User: What chemical problem does this site on the DinB family protein from a Chloroflexota bacterium pose?

Reply: A binder has to cover a largely helical surface where aromatic and aliphatic side chains lie among charged and polar ones, burying the greasy parts without stranding polar groups away from water. All structures and binding outcomes here are computed predictions, not measurements.

User: Here is the target: MTPEIETYSKYIRKQIADVHAALKGLSEEQLNQRPDVPGANSGYVIATHVLGNARAWVLGIVCGQPLRRDRPGEFAAAGTYEELGKAACALSGEIDAALAVLDRSTLNDRFMPPQELWGEGEAQEITRREGLAHVLEHASMHLWQIQLTLDLISQG

And here is the starting minibinder: SRKPTKEEIDEAYALTLRKRAEIIAILADAHLEEGMPVETFVNSLNRGNSALQEIQVRFLKGEITSEEMARLQQEVVDEVKAAV

A model of the two together, with the target as the first chain:
Amino acid sequence: MTPEIETYSKYIRKQIADVHAALKGLSEEQLNQRPDVPGANSGYVIATHVLGNARAWVLGIVCGQPLRRDRPGEFAAAGTYEELGKAACALSGEIDAALAVLDRSTLNDRFMPPQELWGEGEAQEITRREGLAHVLEHASMHLWQIQLTLDLISQG
Amino acid sequence: SRKPTKEEIDEAYALTLRKRAEIIAILADAHLEEGMPVETFVNSLNRGNSALQEIQVRFLKGEITSEEMARLQQEVVDEVKAAV
Repeated sequence: MTPEIETYSKYIRKQIADVHAALKGLSEEQLNQRPDVPGANSGYVIATHVLGNARAWVLGIVCGQPLRRDRPGEFAAAGTYEELGKAACALSGEIDAALAVLDRSTLNDRFMPPQELWGEGEAQEITRREGLAHVLEHASMHLWQIQLTLDLISQG
Repeated sequence: SRKPTKEEIDEAYALTLRKRAEIIAILADAHLEEGMPVETFVNSLNRGNSALQEIQVRFLKGEITSEEMARLQQEVVDEVKAAV
């Protein structure tokens, strides 16, 4: 694993752990509570979506593993803090293993990702480096969306 | 009143999401096009997002108005842009 790829792996895995840790101490009811704001999701949904995105983009899009993604199911999810922890730990190991064998010479190759793994809208031609950066931005965006969610729930 | 209305809370949530997207776009360009190292990219994302959230919390507490929140969050975006 090159220094650049190793750094992507380190921070993606850290963000996955941080998303889970941010939900520590919530009751199960709070964990699965949607704030009363249009479009807001529960902490459980947000964390599930972060894991789903990271799995689809790192393993599927960047590393080329055959995957299916149930993105709508991510937004309907509910469960426990411990279930999220188990899923996060398993995914972190899969990401580390997949990136350990990623060929650095392919990082700037352009390709069209599978539409089924892409988030919203039409899939666009990207490089693998752009795919790894997307995971970092996505997880960062949702980590503090969790914090906003906790603040909104504590309002009322 | 000092406490925000339901409509103001909804609008503030949407605004914060938009300003977050602006910060992400600025930093993604800096990382991908200008060579910002990965660690700097992640740390800058976290700082910008944290600053936006701190401003939202002040609004939720009634310490600032929706208009003041919008101005302060735009200043965060501008500072991120200036720093890259």

Every swap is in the binder. What does F41→L do?

Reply: F41, in helix 2, rests against the target's A133, L136 and E137. The mutant is a much poorer predicted binder than the start. Leucine only grazes L136, and the binder's L32 loses target A133, so the smaller side chain probably leaves this patch underfilled.

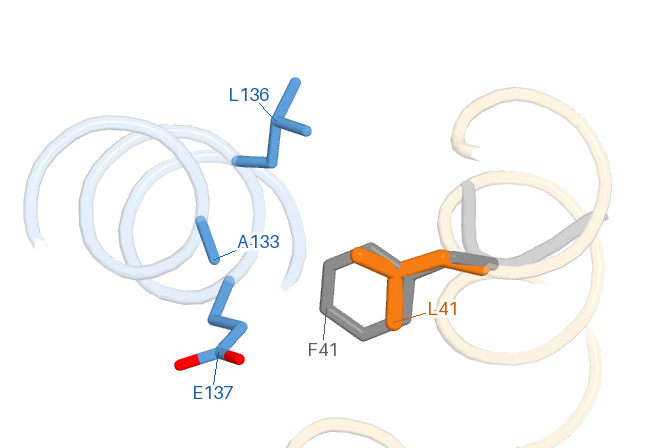
F41→L beside target A133, L136 and E137, with the old side chain gray, the new one orange and target residues blue. Throughout, dashed lines are the polar contacts of just the one model drawn; the text counts only contacts that most of the models share.

User: What about K6→R with F41→P?

Reply: K6, in helix 1, forms a salt bridge with target D36, and F41 covers the patch just described. Again the mutant is a far poorer predicted binder than the start. It cannot be placed reliably on the target. Proline removes the ring and tends to disrupt helices, making it the likelier cause, though the swaps are not separated.

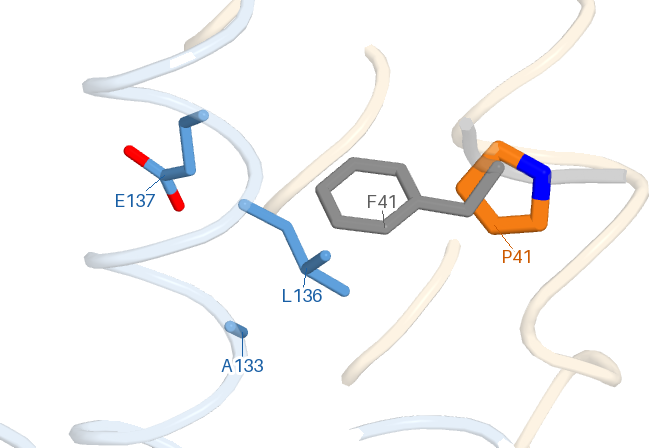
F41→P overlaid on the earlier design's pose, near target A133, L136 and E137.

User: And L32→G with L60→W?

Reply: L32, in helix 1, touches target R129, E130 and A133, while L60, in helix 2, meets target L152. This pair makes a much poorer predicted binder, with no trustworthy binding arrangement. Glycine removes a side chain and loosens helices, while tryptophan may crowd its neighbors; either could be responsible.

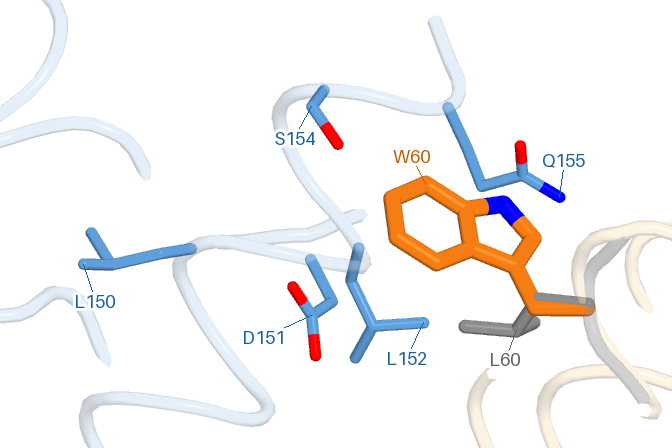
L60→W overlaid on the earlier design's pose, near target D151, L152 and Q155.

User: What happens with L60→K?

Reply: L60 lies against target L152. With lysine, the design is a poorer predicted binder than the start. K60 only brushes target L152 and Q155, and the binder also loses Y13's contact with target V37 and R20's hydrogen bond to target M141. A flexible, charged chain probably covers this spot less well.

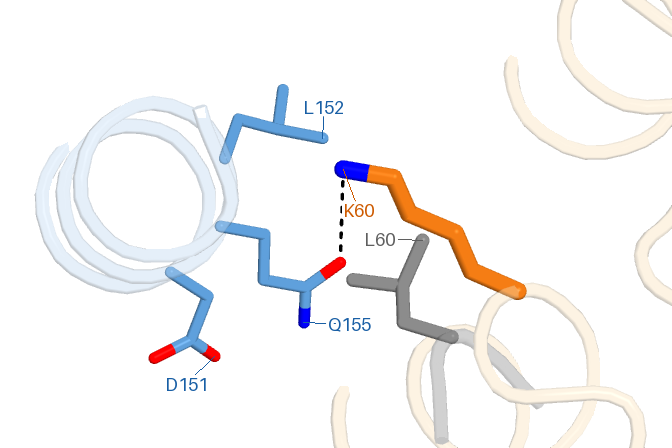
L60→K beside target D151, L152 and Q155.

User: How about E11→R with Q56→F?

Reply: The binder's E11, in helix 1, has no lasting contact with the target, and Q56, in helix 2, touches target L148. The mutant is a better predicted binder and becomes the best design so far, so both swaps carry forward. F56 spans target L148 and L152, and the binder's L60 gains target D151. A ring over two leucines plausibly helps, while R11 still makes no regular contact, but neither swap is tested alone.

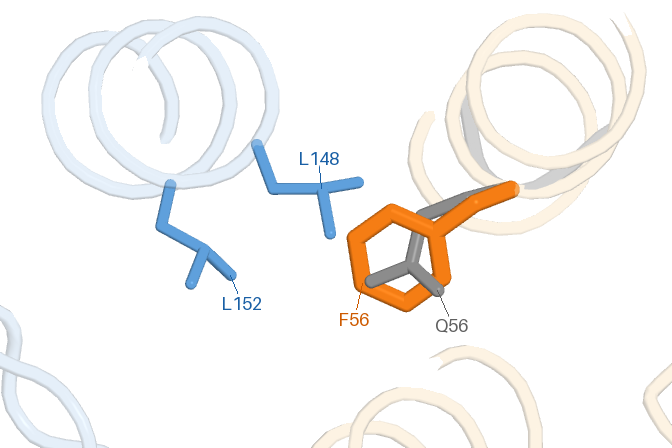
Q56→F beside target L148 and L152.

User: What does N49→F do to that design?

Reply: N49, in helix 2, hydrogen-bonds to target S140 and touches W144. As a predicted binder, the mutant is about level with the best design so far and is not kept. The ring meets target S140, M141 and W144, perhaps just offsetting the lost hydrogen bond.

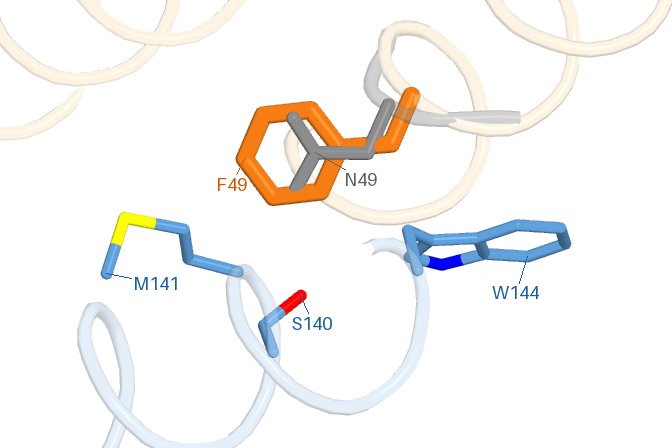
N49→F beside target S140, M141 and W144.

User: And F41→Y?

Reply: F41 sits against target A133, L136 and E137. Tyrosine gives a poorer predicted binder, although it keeps A133 and L136 and hydrogen-bonds to E137. That bond may not repay the cost of taking a hydroxyl and a carboxylate partly out of water.

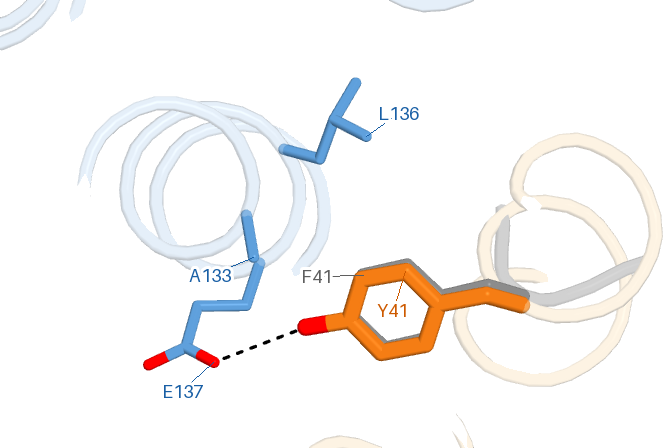
F41→Y beside target A133, L136 and E137.

User: What about K3→D?

Reply: K3, in a loop, only skims target Q155. The mutant is neither a better nor a poorer predicted binder, and K3 stays. Aspartate has no persistent target contact, suggesting that this position contributes little.

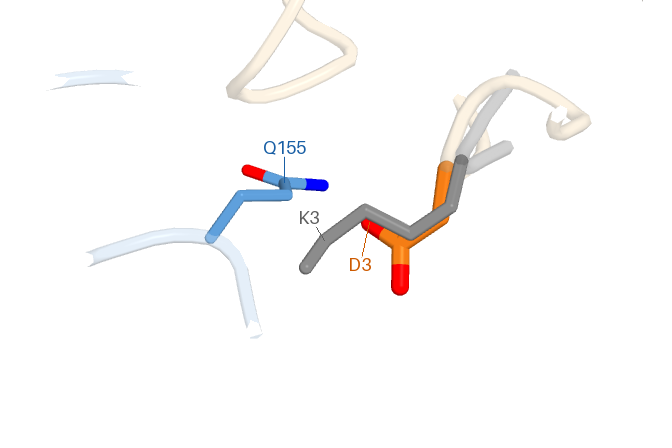
K3→D near target Q155.

User: How does L32→N with N49→T fare?

Reply: L32 touches target R129, E130 and A133, and N49 meets target S140 and W144. Together the swaps yield a poorer predicted binder. N32 retains only E130, while T49 leaves S140 but touches and hydrogen-bonds to W144. Lost nonpolar coverage at binder position 32 is a plausible cause, though T49 may contribute.

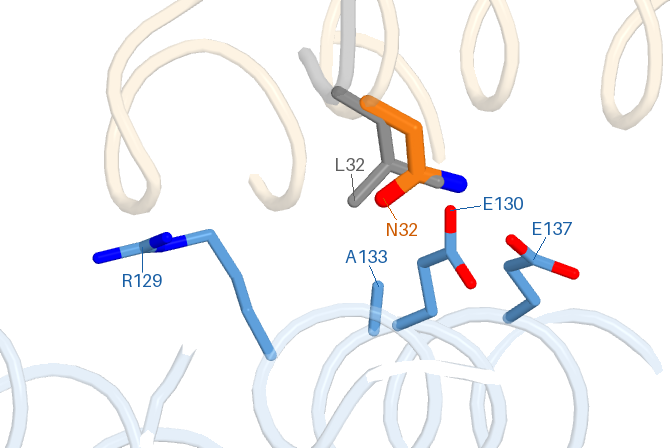
L32→N beside target R129, E130, A133 and E137.

User: And D10→E with F41→L?

Reply: D10, in helix 1, leans on target P38, and F41 covers target A133, L136 and E137. This mutant is a poorer predicted binder than the best design so far. E10 keeps P38 and the binder's R20 gains a hydrogen bond to the backbone of target W144, but L41 hardly reaches L136. Since F41→L hurt on its own, it is the likely cause.

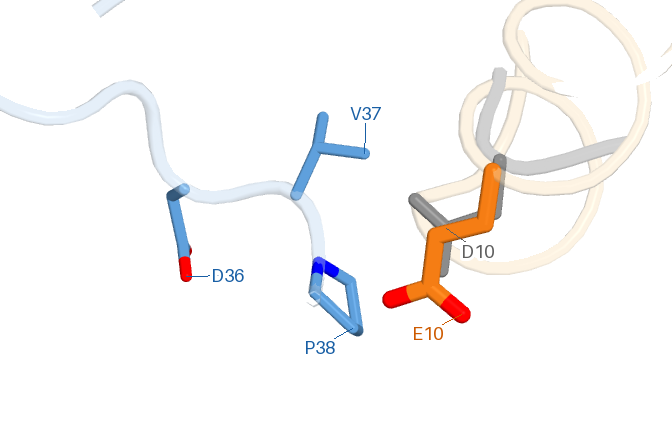
D10→E beside target D36, V37 and P38.

User: What about E39→V with L60→H?

Reply: E39, in helix 2, touches and hydrogen-bonds to target Y11. L60 now meets target D151, L152 and Q155, with a backbone hydrogen bond to Q155. The result is a comparable predicted binder, and neither swap is kept. V39 touches Y11 without bonding. H60 keeps all three neighbors and hydrogen-bonds to D151, while its bond to Q155 and the binder's Q53 bond to D151 disappear. These trades may cancel.

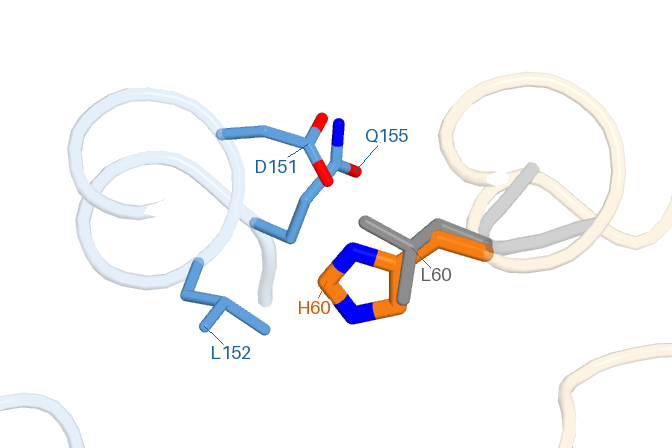
L60→H beside target D151, L152 and Q155.

User: What does K6→E do?

Reply: In the best design so far, K6 lightly touches target D36 and P38. Reversing its charge produces a poorer predicted binder. E6 sits near the likewise negative D36, so repulsion is the likely reason. The binder's R20 also loses its hydrogen bond to target M141.

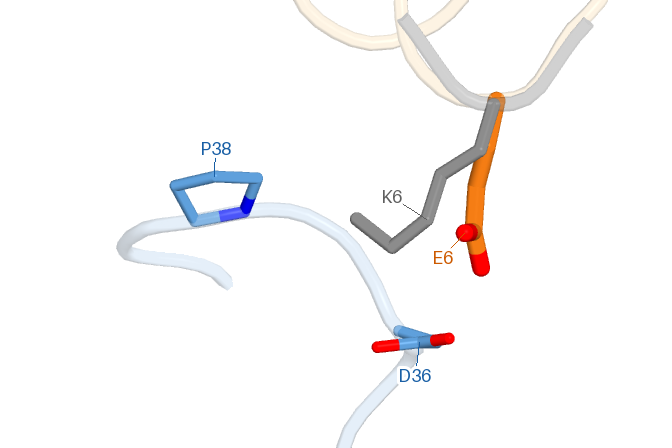
K6→E beside target D36 and P38.

User: And S50→A?

Reply: S50, in helix 2, lies against target W144. The mutant is much the same as a predicted binder and is set aside. Alanine keeps that contact, so the hydroxyl appears dispensable.

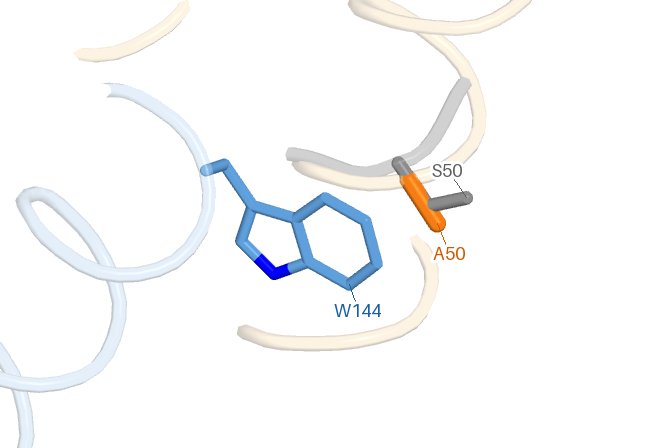
S50→A beside target W144.

User: How about L32→I with E39→N?

Reply: L32 contacts target R129, E130 and A133, and E39 hydrogen-bonds to target Y11. The pair gives a similar predicted binder and is not adopted. I32 keeps R129 and E130, and N39 touches Y11 without bonding. Isoleucine probably supplies enough nonpolar bulk, and the hydrogen bond seems optional.

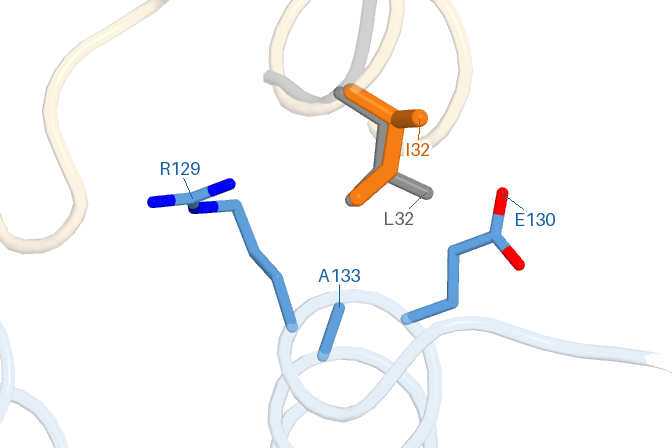
L32→I beside target R129, E130 and A133.

User: And D10→G with F59→Y?

Reply: D10 rests on target P38, whereas F59, in helix 2, has no regular target contact. This one is a poorer predicted binder. G10 just grazes target V37 and P38, and Y59 remains off the interface, though the binder's K6 gains contact with target D36. Glycine may weaken both the helix and its loop contact, but tyrosine could matter too.

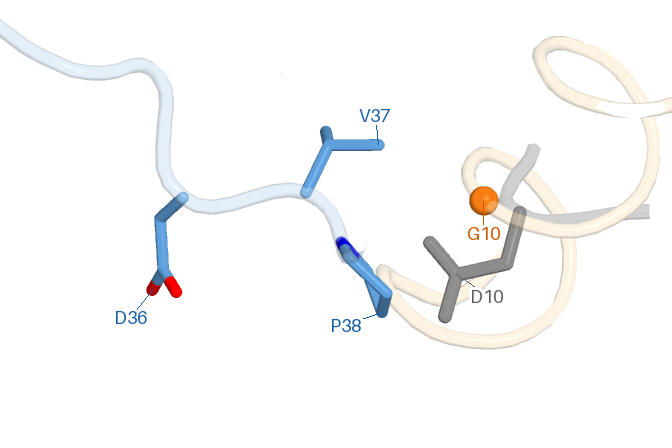
D10→G beside target D36, V37 and P38.

User: What happens with R20→F?

Reply: R20, in helix 1, touches target M141 and hydrogen-bonds to its backbone. The mutant is a better predicted binder and carries forward as the best design so far. F20 nestles against target M141, W144 and L148. The binder's L17 also gains target Q145, and its N46 hydrogen-bonds to W144. This greasy cluster probably suits a ring better than a charged chain, even at the price of a hydrogen bond.

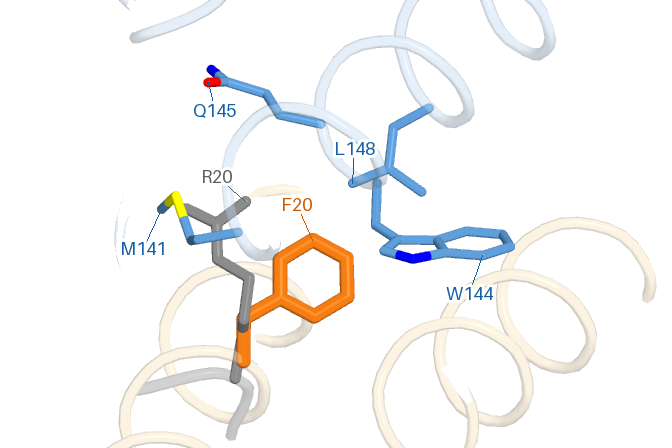
R20→F beside target M141, W144, Q145 and L148.

User: What about L45→K with F56→I?

Reply: L45, in helix 2, meets target S140, and F56 spans target L148 and L152. Against the best design so far, this is a far poorer predicted binder. K45 hydrogen-bonds to S140, and I56 loses its hold on the target. The binder's F41 also loses target A133 and E137, and its N46 no longer bonds to S140. Both a partly buried charge and the uncovered leucines could contribute.

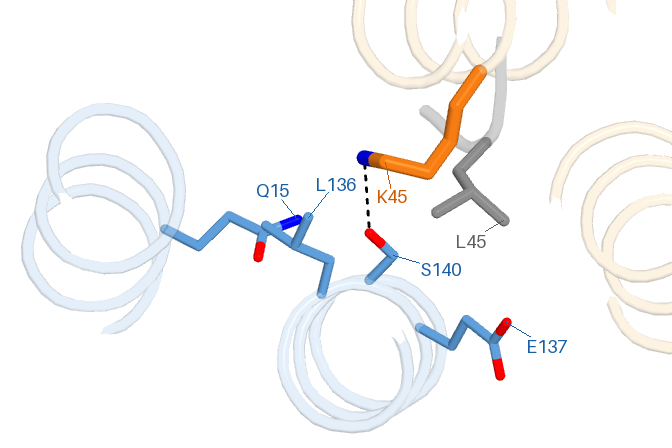
L45→K beside target Q15, L136, E137 and S140.

User: And E39→N with F56→H?

Reply: E39 hydrogen-bonds to target Y11, and F56 covers target L148 and L152. The mutant comes out an equivalent predicted binder and is not kept. N39 still touches Y11, and H56 retains only L148. A flat ring on that leucine may be enough.

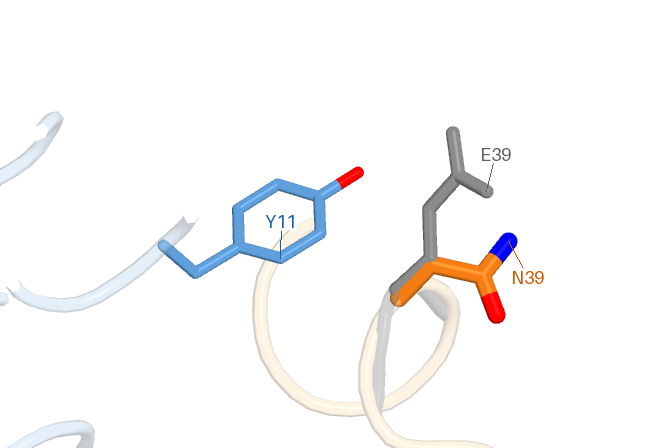
E39→N beside target Y11.

User: What about Y13→F with Q53→E?

Reply: Y13, in helix 1, touches target V37, A40, L148 and L152 and hydrogen-bonds to Q145. Q53, in helix 2, meets target W144, Q147 and L148 and hydrogen-bonds to D151. The mutant is about as good a predicted binder, and neither swap is adopted. Both hydrogen bonds vanish, but the packing survives and probably matters more. The contacts do not explain why E53 is tolerated near negative D151.

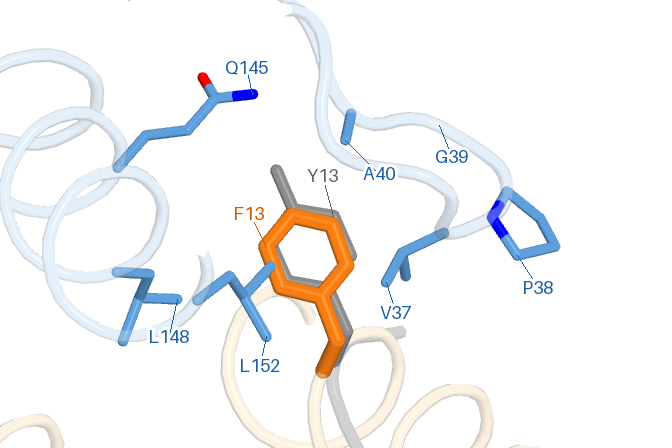
Y13→F beside target V37, A40, Q145, L148 and L152.

User: Which design is best overall?

Reply: The one carrying E11→R, R20→F and Q56→F. It is a far better predicted binder than the start, with a confidently modelled interface.

Its sequence is: SRKPTKEEIDRAYALTLRKFAEIIAILADAHLEEGMPVETFVNSLNRGNSALQEIFVRFLKGEITSEEMARLQQEVVDEVKAAV

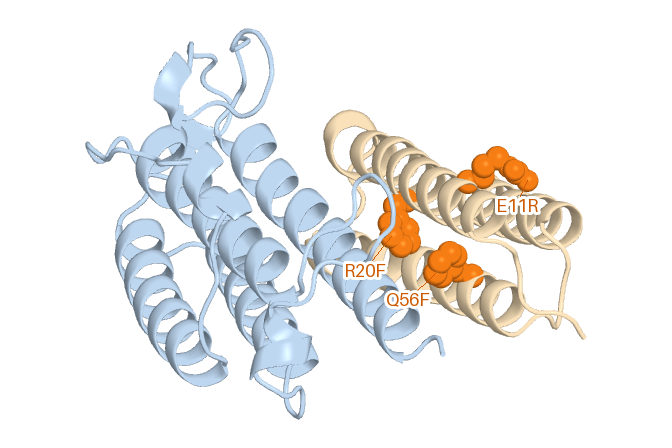
The final complex, with the target pale blue, the binder pale orange and side chains that differ from the start as orange spheres.

User: What does this target want from a binder?

Reply: The predictions favor nonpolar coverage of its helices. Phenylalanine suits binder position 41, over target A133, L136 and E137, and position 20, against target M141, W144 and L148. Rings also fit at binder position 56, over target L148, and position 13, between the target's loop and helix. Leucine or isoleucine suits binder position 32, and leucine or histidine position 60. Binder L45 and D10 look worth keeping, though they change only in paired swaps.

Hydrogen bonds from binder side chains 13, 39, 49 and 53 appear negotiable when packing survives. The predictions disfavor shrinking F41 or adding a hydroxyl to it, lysine at binder position 60, and a negative charge at position 6, beside target D36. On the weaker evidence of paired swaps, they also argue against glycine or proline in the contacting helices.